# Side-chain changes in a minibinder against a DinB-like protein

The target is a DinB-like domain-containing protein from Bacillaceae.

Target sequence: MNRTDRLLAILIELQRNQVVTAHMLAEKFETLVLYYINELNKYSLEQLRRKPSEEEWSLGQMYYHLLTASNMQLHAIEQCATGSAIISGKKTEMGEDVYKMGAFPPIQIKIPNRPGYTPENPTNKENLKQGLLQLIDKMKKNQLKLSSIPSHHTVAHPGLGHLCATEWFQLVYMHFAHHLHQKERLEKTLITDSNC

Starting binder: MGISLHEAAKRDLDAMTEEELAEHGREIIKYLKDEGNPLLKYVEKAFKESLESYKSMYIGYVELRYP

Structure prediction before any mutation:
């Protein structure tokens, strides 16, 4: 197994056991996204677009979801710096539990998506790659801004409640980390199909 | 770039009538109970509080979804 898989395992363990500065989080995020980019290079477009069933996402849809969610989450950081921020807004119970762990629950969640929206299945691998590279750059720039945004300025996340800028920044990382289990599962379906 | 799964879910649930949203909530709660999903407590609490609270919790939960 290569150095990238070893680094990923170490990164996951450190996430569980550390108080994380914005600088350390930006470095962990860059490492994680470079891993996603490196893995993207291994897939053909056909593999990237393959849905295991009508109810499951392709790897491409997973990548697209991560990019679009991250752009929304980064926008929320900007909103924390504006007059539209909610002063001292509270997290939900789920939000408190997630941020205490520093991670989403490590379970597969099969909640029905009703009505049935799914992420776009991309037709251009290079666009995903460029989006991920731009995201690394955006995260570095946002990291530098976090200290200037008061921690009591919050913006609502629908399930987690009101989050400050640093918590929104951490959410981008936690969300990518959360989908590593999905990525591993989807990759196994590619190997199983190709053994035919 | 298209819209996020969060934006799409919000759009679709915002378009529902109150009765449609209540039925949606009952279906999701039943599914979570049948599965024994440990996140049921958050969704069920939100549904009991209001349909708006339920809608918010469901939209957030969709971001955790992977099939």
């Amino acid at each position: 197994m290569n150095r990238t898989d070893r680094l990923l395992a170490i990164l996951i363990e450190l996430q569980r056991n550390q108080v994380v500065t914005a600088h350390m989080l930006a470095e962990k995020f860059e490492t994680l996204v470079l891993y996603y980019i490196n893995e993207l290079n291994k897939y053909s477009l056909e593999q990237l677009r393959r849905k295991p069933s009508e109810e499951e996402w392709s790897l491409g849809q997973m990548y697209y979801h991560l990019l679009t969610a991250s752009n929304m989450q980064l926008h929320a950081i900007e909103q924390c710096a504006t007059g539209s921020a909610i002063i001292s807004g509270k997290k939900t119970e789920m939000g408190e539990d997630v941020y205490k762990m520093g991670a989403f629950p490590p379970i597969q969640i099969k909640i029905p998506n009703r009505p049935g929206y799914t992420p776009e299945n991309p037709t251009n691998k290079e666009n995903l790659k460029q989006g991920l590279l731009q995201l690394i750059d955006k995260m570095k720039k946002n990291q530098l801004k976090l200290s200037s945004i008061p921690s009591h300025h919050t913006v609502a996340h629908p399930g987690l409640g009101h989050l400050c800028a640093t918590e929104w920044f951490q959410l981008v990382y936690m969300h990518f980390a959360h989908h590593l289990h999905q990525k591993e599962r989807l990759e196994k379906t590619l190997i199983t199909d190709s053994n035919c | 770039m298209g819209i996020s799964l969060h934006e799409a879910a919000k759009r679709d649930l915002d378009a529902m009538t109150e009765e449609e949203l209540a039925e949606h909530g009952r279906e999701i709660i039943k599914y979570l109970k049948d599965e024994g999903n440990p996140l049921l407590k958050y969704v069920e609490k939100a549904f009991k509080e209001s349909l708006e609270s339920y809608k918010s919790m469901y939209i957030g939960y969709v971001e955790l979804r992977y099939p």

Every structure and every effect on binding described here is a computed prediction, not a measurement.

Candidate 1. With Tyr61Ala, the binder is predicted to grip the target far worse than the template, the best design so far, which for now is the starting sequence. Tyr61, in the binder's fourth helix, rests against target Met94 and Ile111. Alanine removes the ring, and no reliable binding arrangement emerges. In this template, the ring probably supplies needed cover for those nonpolar side chains.

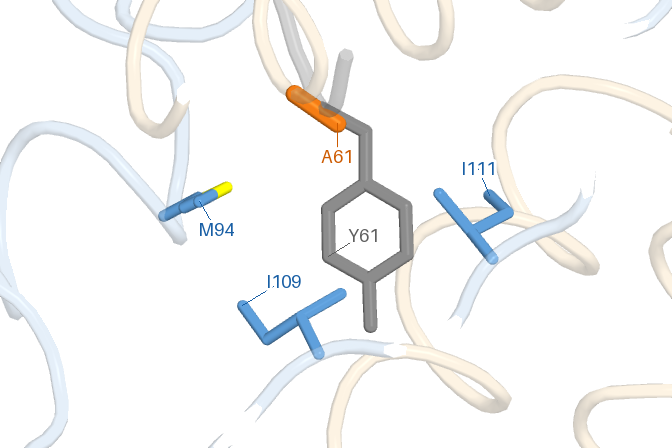
Tyr61Ala overlaid on the template's pose, with the old side chain in gray, the new one in orange, and target Met94, Ile109 and Ile111 in blue. Throughout, dashed lines are the polar contacts of just the one model drawn; the description keeps to bonds found in a majority of the models.

Candidate 2. Tyr66Leu versus the template in predicted binding: a large advantage to the template. Tyr66, in the binder's tail, lies against target Gln108, His178, His179 and Gln182, and shares a backbone hydrogen bond with target Ile109. The leucine variant cannot be placed with confidence. Leucine is hydrophobic, but may be a poor substitute for a broad, flat ring among these polar side chains.

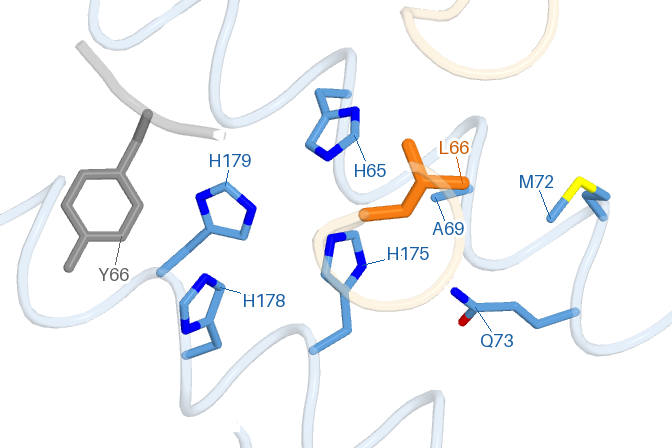
Tyr66Leu overlaid on the template's pose, with target residues including His65, His175, His178 and His179.

Candidate 3. For Ile59Glu, predicted binding deteriorates sharply relative to the template. Ile59, in the binder's fourth helix, sits against target Pro158, and the variant has no dependable position on the target. A proline ring cannot compensate a carboxylate for lost water, so the charge is a likely cause.

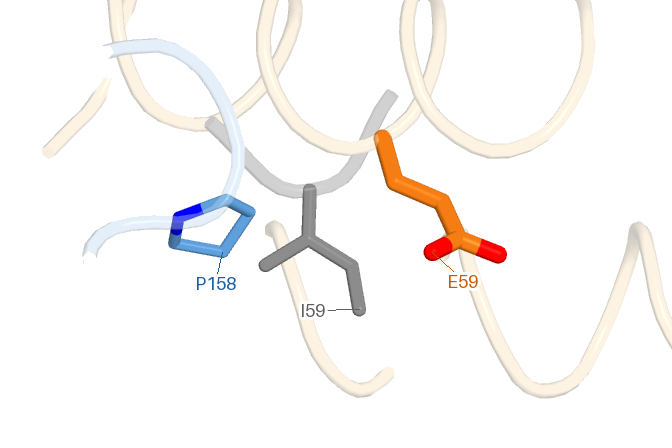
Ile59Glu beside target Pro158.

Candidate 4. With Ala8Ser, the modelled grip is about the same. In the binder's first helix, alanine touches target Tyr117, whereas serine hydrogen-bonds to the backbone of target Gly116. Elsewhere, binder Tyr58 gains contact with target Tyr117, while binder Asp12 and Met16 leave target Pro115. The exchanges appear to cancel, and the template stays.

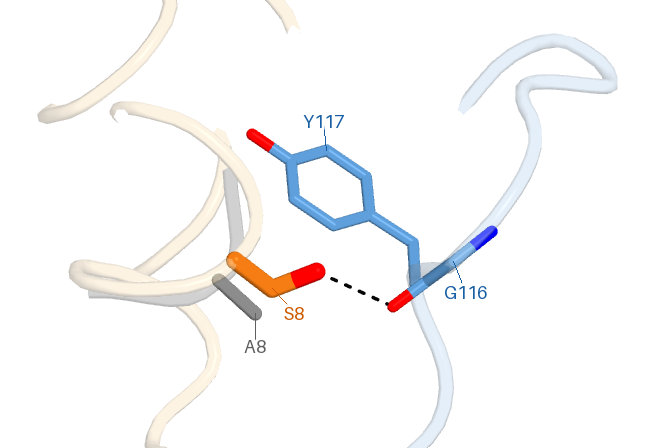
Ala8Ser with target Gly116 and Tyr117.

Candidate 5. Tyr42Trp versus the template: a large predicted advantage to the template. From the binder's third helix, Tyr42 leans on target Glu93 and Met94 and hydrogen-bonds to target Asp97. Tryptophan is bulkier and lacks the hydroxyl. Either difference could matter, and the variant's placement is too uncertain to tell which.

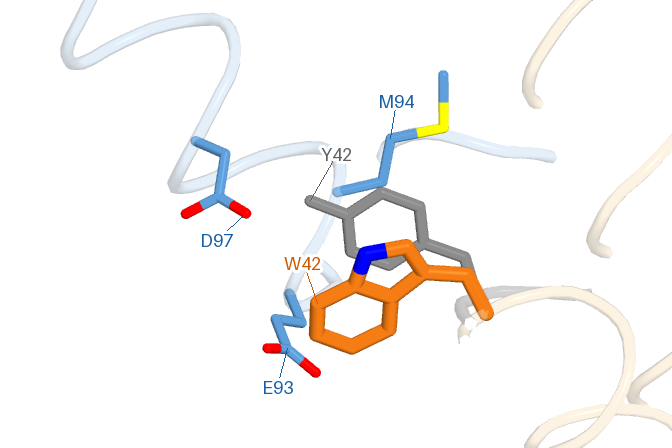
Tyr42Trp overlaid on the template's pose, with target Glu93, Met94 and Asp97.

Candidate 6. For Glu63Phe, computed binding deteriorates. Glu63, in the binder's fourth helix, hydrogen-bonds to target His157. Phenylalanine instead presses against target Phe104, His157 and Leu171, and the binder shifts. New contacts form, but its N-terminus loses others with target Tyr64 and Thr68. The glutamate may help set the binder's orientation in a way that extra nonpolar surface cannot.

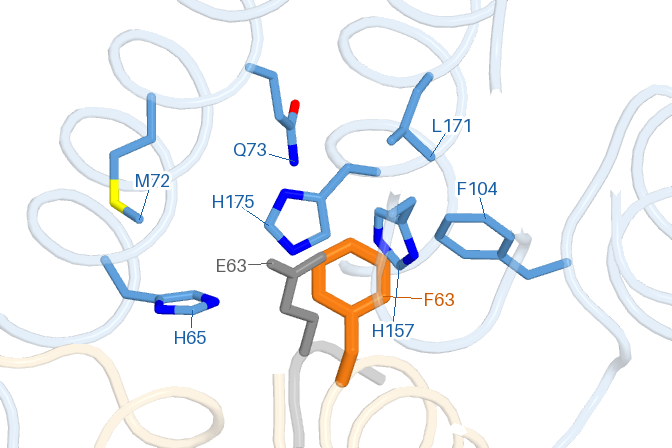
Glu63Phe among target residues including Phe104, His157 and Leu171.

Candidate 7. With Met57Val, the binder is expected to grip the target worse. Met57, in the binder's fourth helix, lies over target Gly159, and the variant finds no convincing fit. Valine is shorter, branches close to the backbone and is less at home in a helix, so it may lose both reach and local stability.

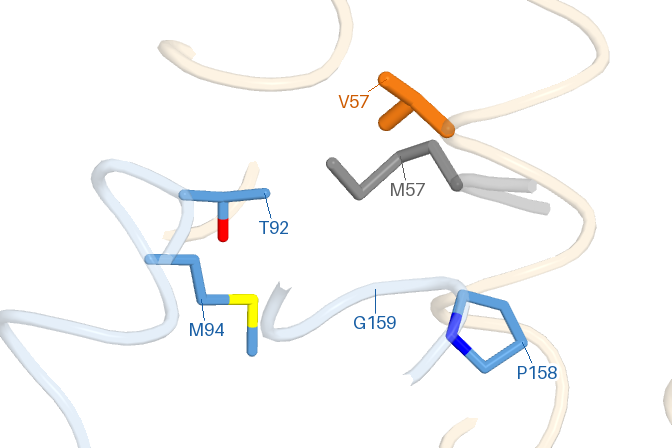
Met57Val with target Thr92, Met94, Pro158 and Gly159.

Candidate 8. Tyr61Arg + Arg65Lys versus the template: a large computed advantage to the template. Both original fourth-helix residues touch target Ile111. Binder Tyr61 also meets target Met94, while binder Arg65 reaches target Asn113 and hydrogen-bonds to the Ile111 backbone. The variant yields no trustworthy complex. A new charge beside nonpolar residues is a plausible problem, but the two changes cannot be judged separately.

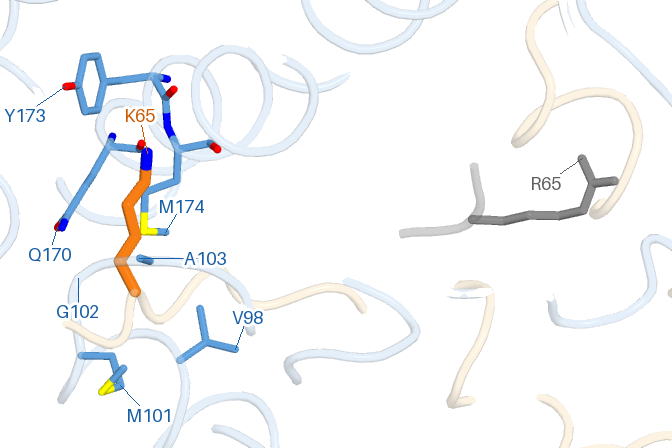
Arg65Lys overlaid on the template's pose, with target residues including Val98, Met101, Tyr173 and Met174.

Candidate 9. For Gly60Gln, predicted binding falls far below the template's. Gly60, in the binder's fourth helix, only grazes target His157, Pro158 and Gly159, and with glutamine the binder's position becomes uncertain. Sparse contact need not mean spare room: the absence of a side chain may be what lets this helix approach so closely.

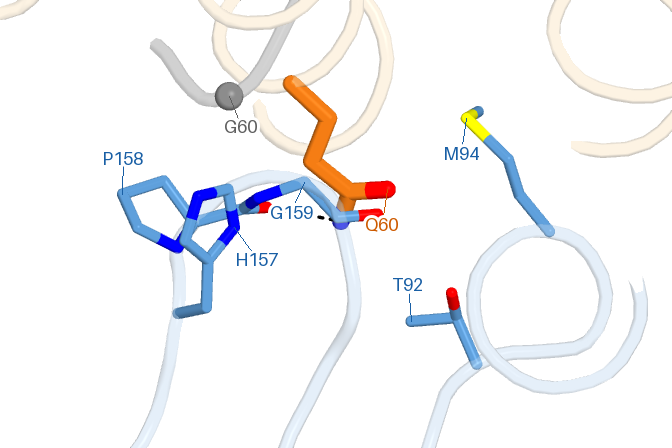
Gly60Gln with target Thr92, Met94, His157, Pro158 and Gly159.

Candidate 10. With His6Arg + Arg65Phe, the binder is predicted to grip the target better. In the first helix, binder Arg6 touches target Met72 and Pro158, just as histidine did. Binder position 65 gives up target Ile111 and Asn113, and its new ring settles among target Met94, Phe104, Pro105, Ile109 and His178. This largely nonpolar patch suits phenylalanine and could explain the gain, although neither change is tested alone. Both enter the template.

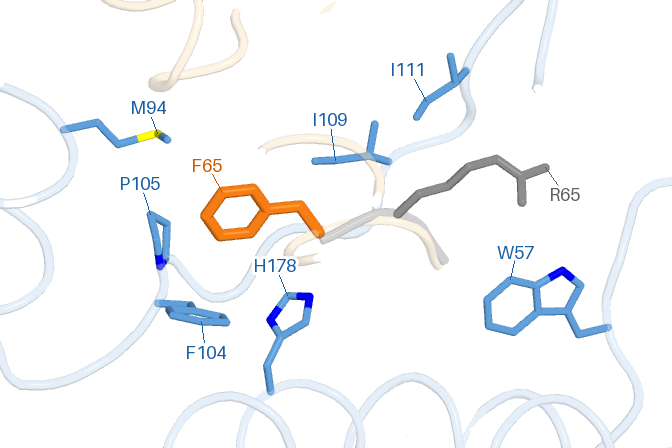
Arg65Phe with target residues including Met94, Phe104, Pro105, Ile109 and His178.

Candidate 11. Tyr31Trp versus the new template: a predicted tie. Either ring, projecting from the binder's second helix, touches target Pro112 and hydrogen-bonds to the backbone of target Lys110, although tryptophan loses the additional packing against that lysine. The main interactions seem to survive the swap, and the template keeps tyrosine.

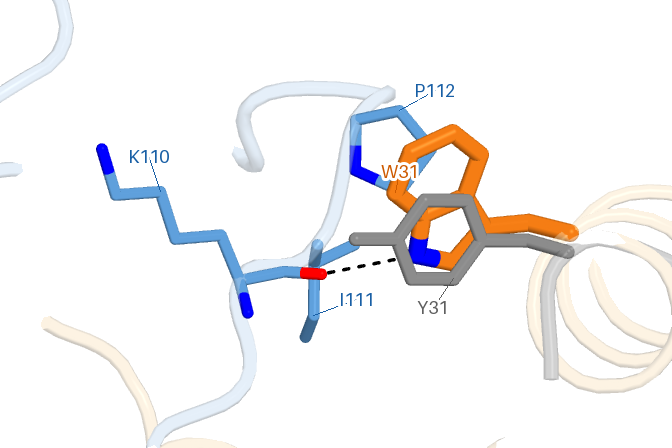
Tyr31Trp with target Lys110, Ile111 and Pro112.

Candidate 12. For Pro67Gln, modelled binding improves relative to the template. Proline, the binder's last residue, touches target Ile109. Glutamine reaches target Gln108, His179 and Gln182 and hydrogen-bonds to target Arg185, while contacts near the binder's N-terminus also rearrange. A flexible, polar residue plausibly suits this polar patch better than a rigid ring does. The change is carried forward.

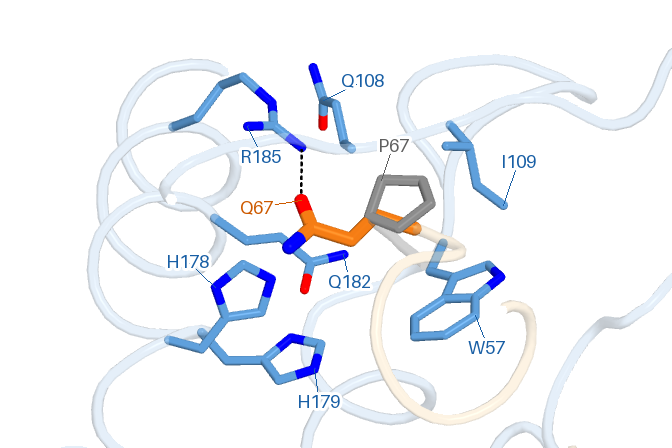
Pro67Gln with target residues including Gln108, Ile109, His179, Gln182 and Arg185.

Candidate 13. With Ile28Leu + Tyr31Leu, the expected grip is about the same. Both positions in the binder's second helix stay against target Pro112. Binder Leu31 loses tyrosine's packing and hydrogen bond with target Lys110 but adds contact with target Ile111. Nonpolar cover of this loop appears sufficient without that bond. Neither change is kept.

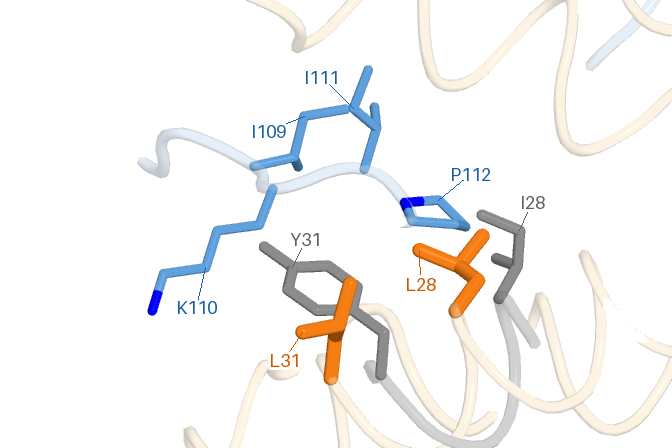
Ile28Leu + Tyr31Leu with target Ile109, Lys110, Ile111 and Pro112.

Candidate 14. Gly60Trp versus the template in computed binding: the template wins by a wide margin. Where glycine hardly meets the target, tryptophan contacts target Met94, Phe104 and the stretch from His157 to Leu160, with a hydrogen bond to His157. However, binder Gly2 loses its hydrogen bonds to target Tyr64 and Glu120, and binder Leu5 leaves target His65. Together with the glutamine result, this suggests that bulk here disturbs the seating of the whole binder.

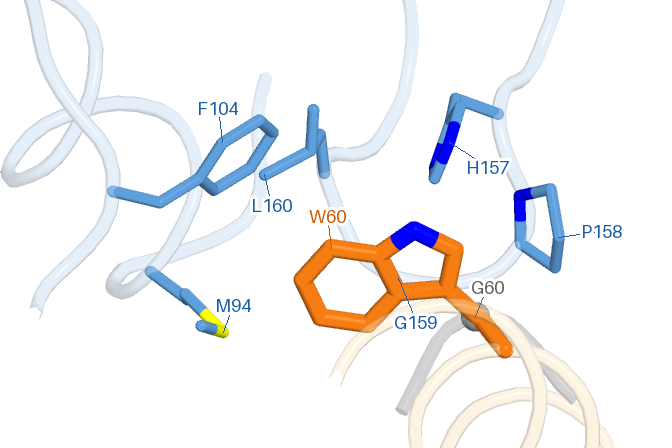
Gly60Trp with target Met94, Phe104, His157, Pro158, Gly159 and Leu160.

Candidate 15. For Tyr61Ala, now made in the current template, predicted binding improves, and the change is kept. Here binder Tyr61 touches only target Ile109, which alanine scarcely reaches. Binder Leu39 picks up that isoleucine, and binder His24 and Asn37 gain hydrogen bonds to target Arg114 and the Gln108 backbone, respectively, though binder Phe65 and Gln67 lose some contacts. Why is the result opposite to that of candidate 1? Binder Phe65 and Met57 now cover target Met94, so the tyrosine may have become redundant, or even crowd its neighbors. A change has to be judged in the sequence that carries it.

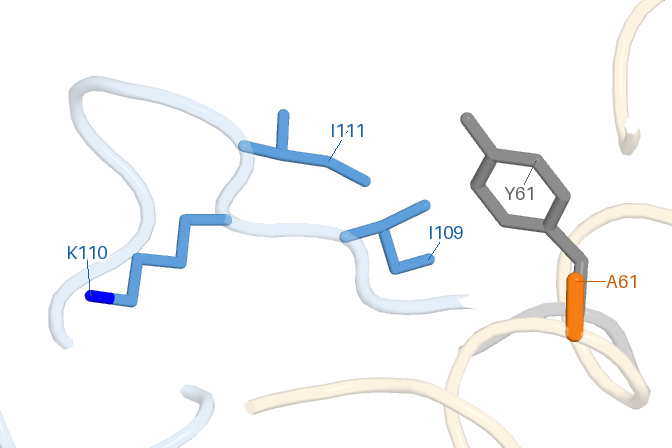
Tyr61Ala with target Ile109, Lys110 and Ile111.

Candidate 16. With Gln67Phe, the binder is predicted to hold the target about as well as before. In this template, binder Gln67 lies against target Glu56 and Trp57 and hydrogen-bonds to the target backbone at Glu55 and Trp57. Phenylalanine instead rests on target Gln108, Ile109 and Arg185. Both residues pair their backbone with that of target Ile109, which may explain why such different side chains do equally well. Glutamine stays.

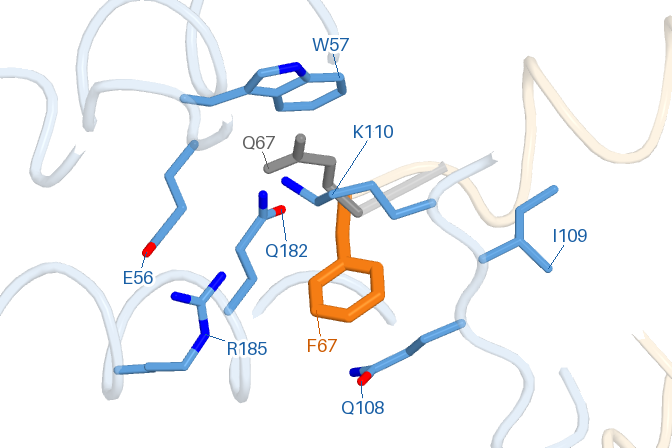
Gln67Phe with target residues including Glu56, Trp57, Gln108, Ile109 and Arg185.

Candidate 17. His24Phe + Arg26Lys versus the template: a tie in modelled binding. In the binder's second helix, position 24 trades a hydrogen bond to target Arg114 for packing against it, a reasonable exchange since aromatic rings associate well with arginine. Neither side chain at binder position 26 makes lasting contact with the target. The template is retained.

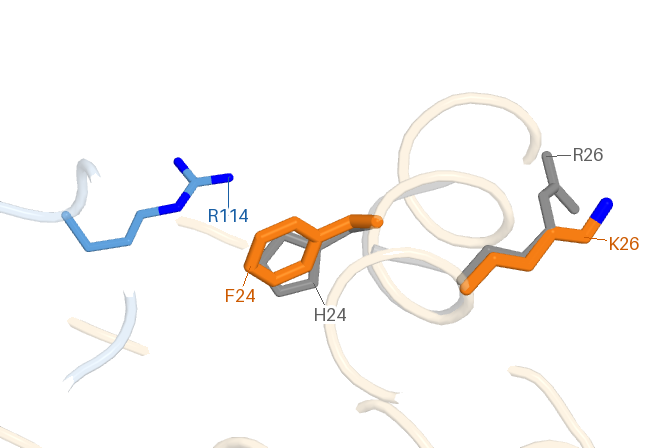
His24Phe + Arg26Lys with target Arg114.

Candidate 18. For Ser56Ala, predicted binding remains essentially unchanged. Both small side chains, in the binder's fourth helix, sit against target Pro158, and binder Tyr31 adds a contact with target Lys110. The serine hydroxyl appears to contribute little, and the change is not adopted.

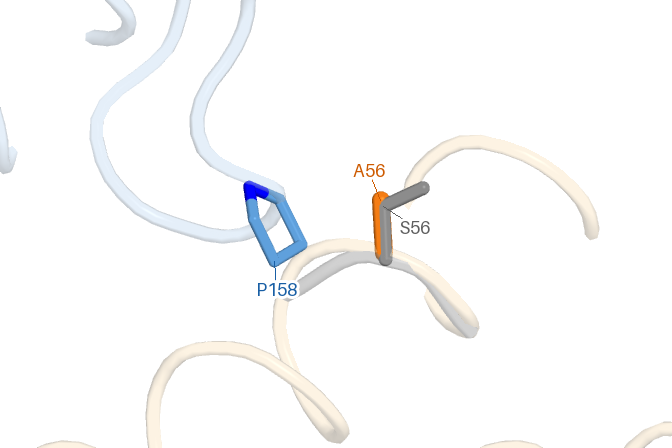
Ser56Ala beside target Pro158.

The best design overall is candidate 15, which carries His6Arg + Tyr61Ala + Arg65Phe + Pro67Gln. It is predicted to bind far better than the starting sequence, and its interface is modelled with confidence.

Final binder: MGISLREAAKRDLDAMTEEELAEHGREIIKYLKDEGNPLLKYVEKAFKESLESYKSMYIGAVELFYQ

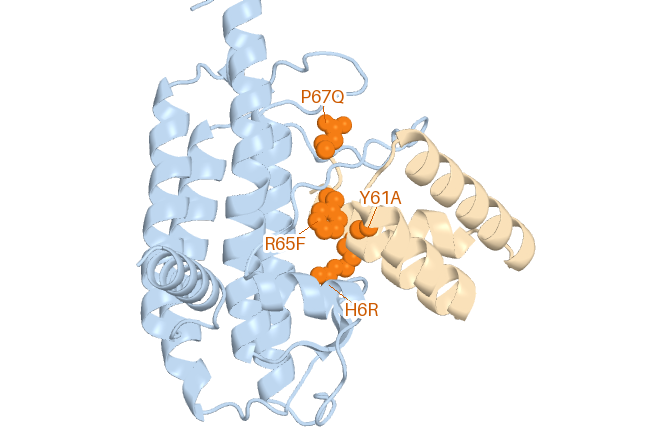
The whole final complex, with the target in pale blue, the binder in pale orange and the side chains that differ from the start as orange spheres.

Against this target, the predictions favor an interface built around the binder's fourth helix and tail. They favor Phe65, introduced together with Arg6, against the nonpolar patch at target Met94 and Phe104. They also prefer a long, flexible methionine at binder position 57, a nonpolar isoleucine at 59 against target Pro158, and a glutamate at 63 that can hydrogen-bond to target His157. Tyrosine is preferred at binder position 66, beside the target's Ile109 loop, and at 42, where it hydrogen-bonds to target Asp97. At binder position 67, glutamine does better than proline, and phenylalanine matches glutamine. Alanine is favored at 61 only in the template that already has Arg6, Phe65 and Gln67.

Binder positions 8, 24, 26, 28, 31 and 56 tolerate the alternatives tried, with 28 and 31 always offering the target a hydrophobic surface. The predictions argue against a negative charge at binder position 59, a short branched side chain at 57, phenylalanine at 63, tryptophan at 42 and leucine at 66. They also strongly favor leaving binder Gly60 without a side chain, even when a larger residue would add local contacts.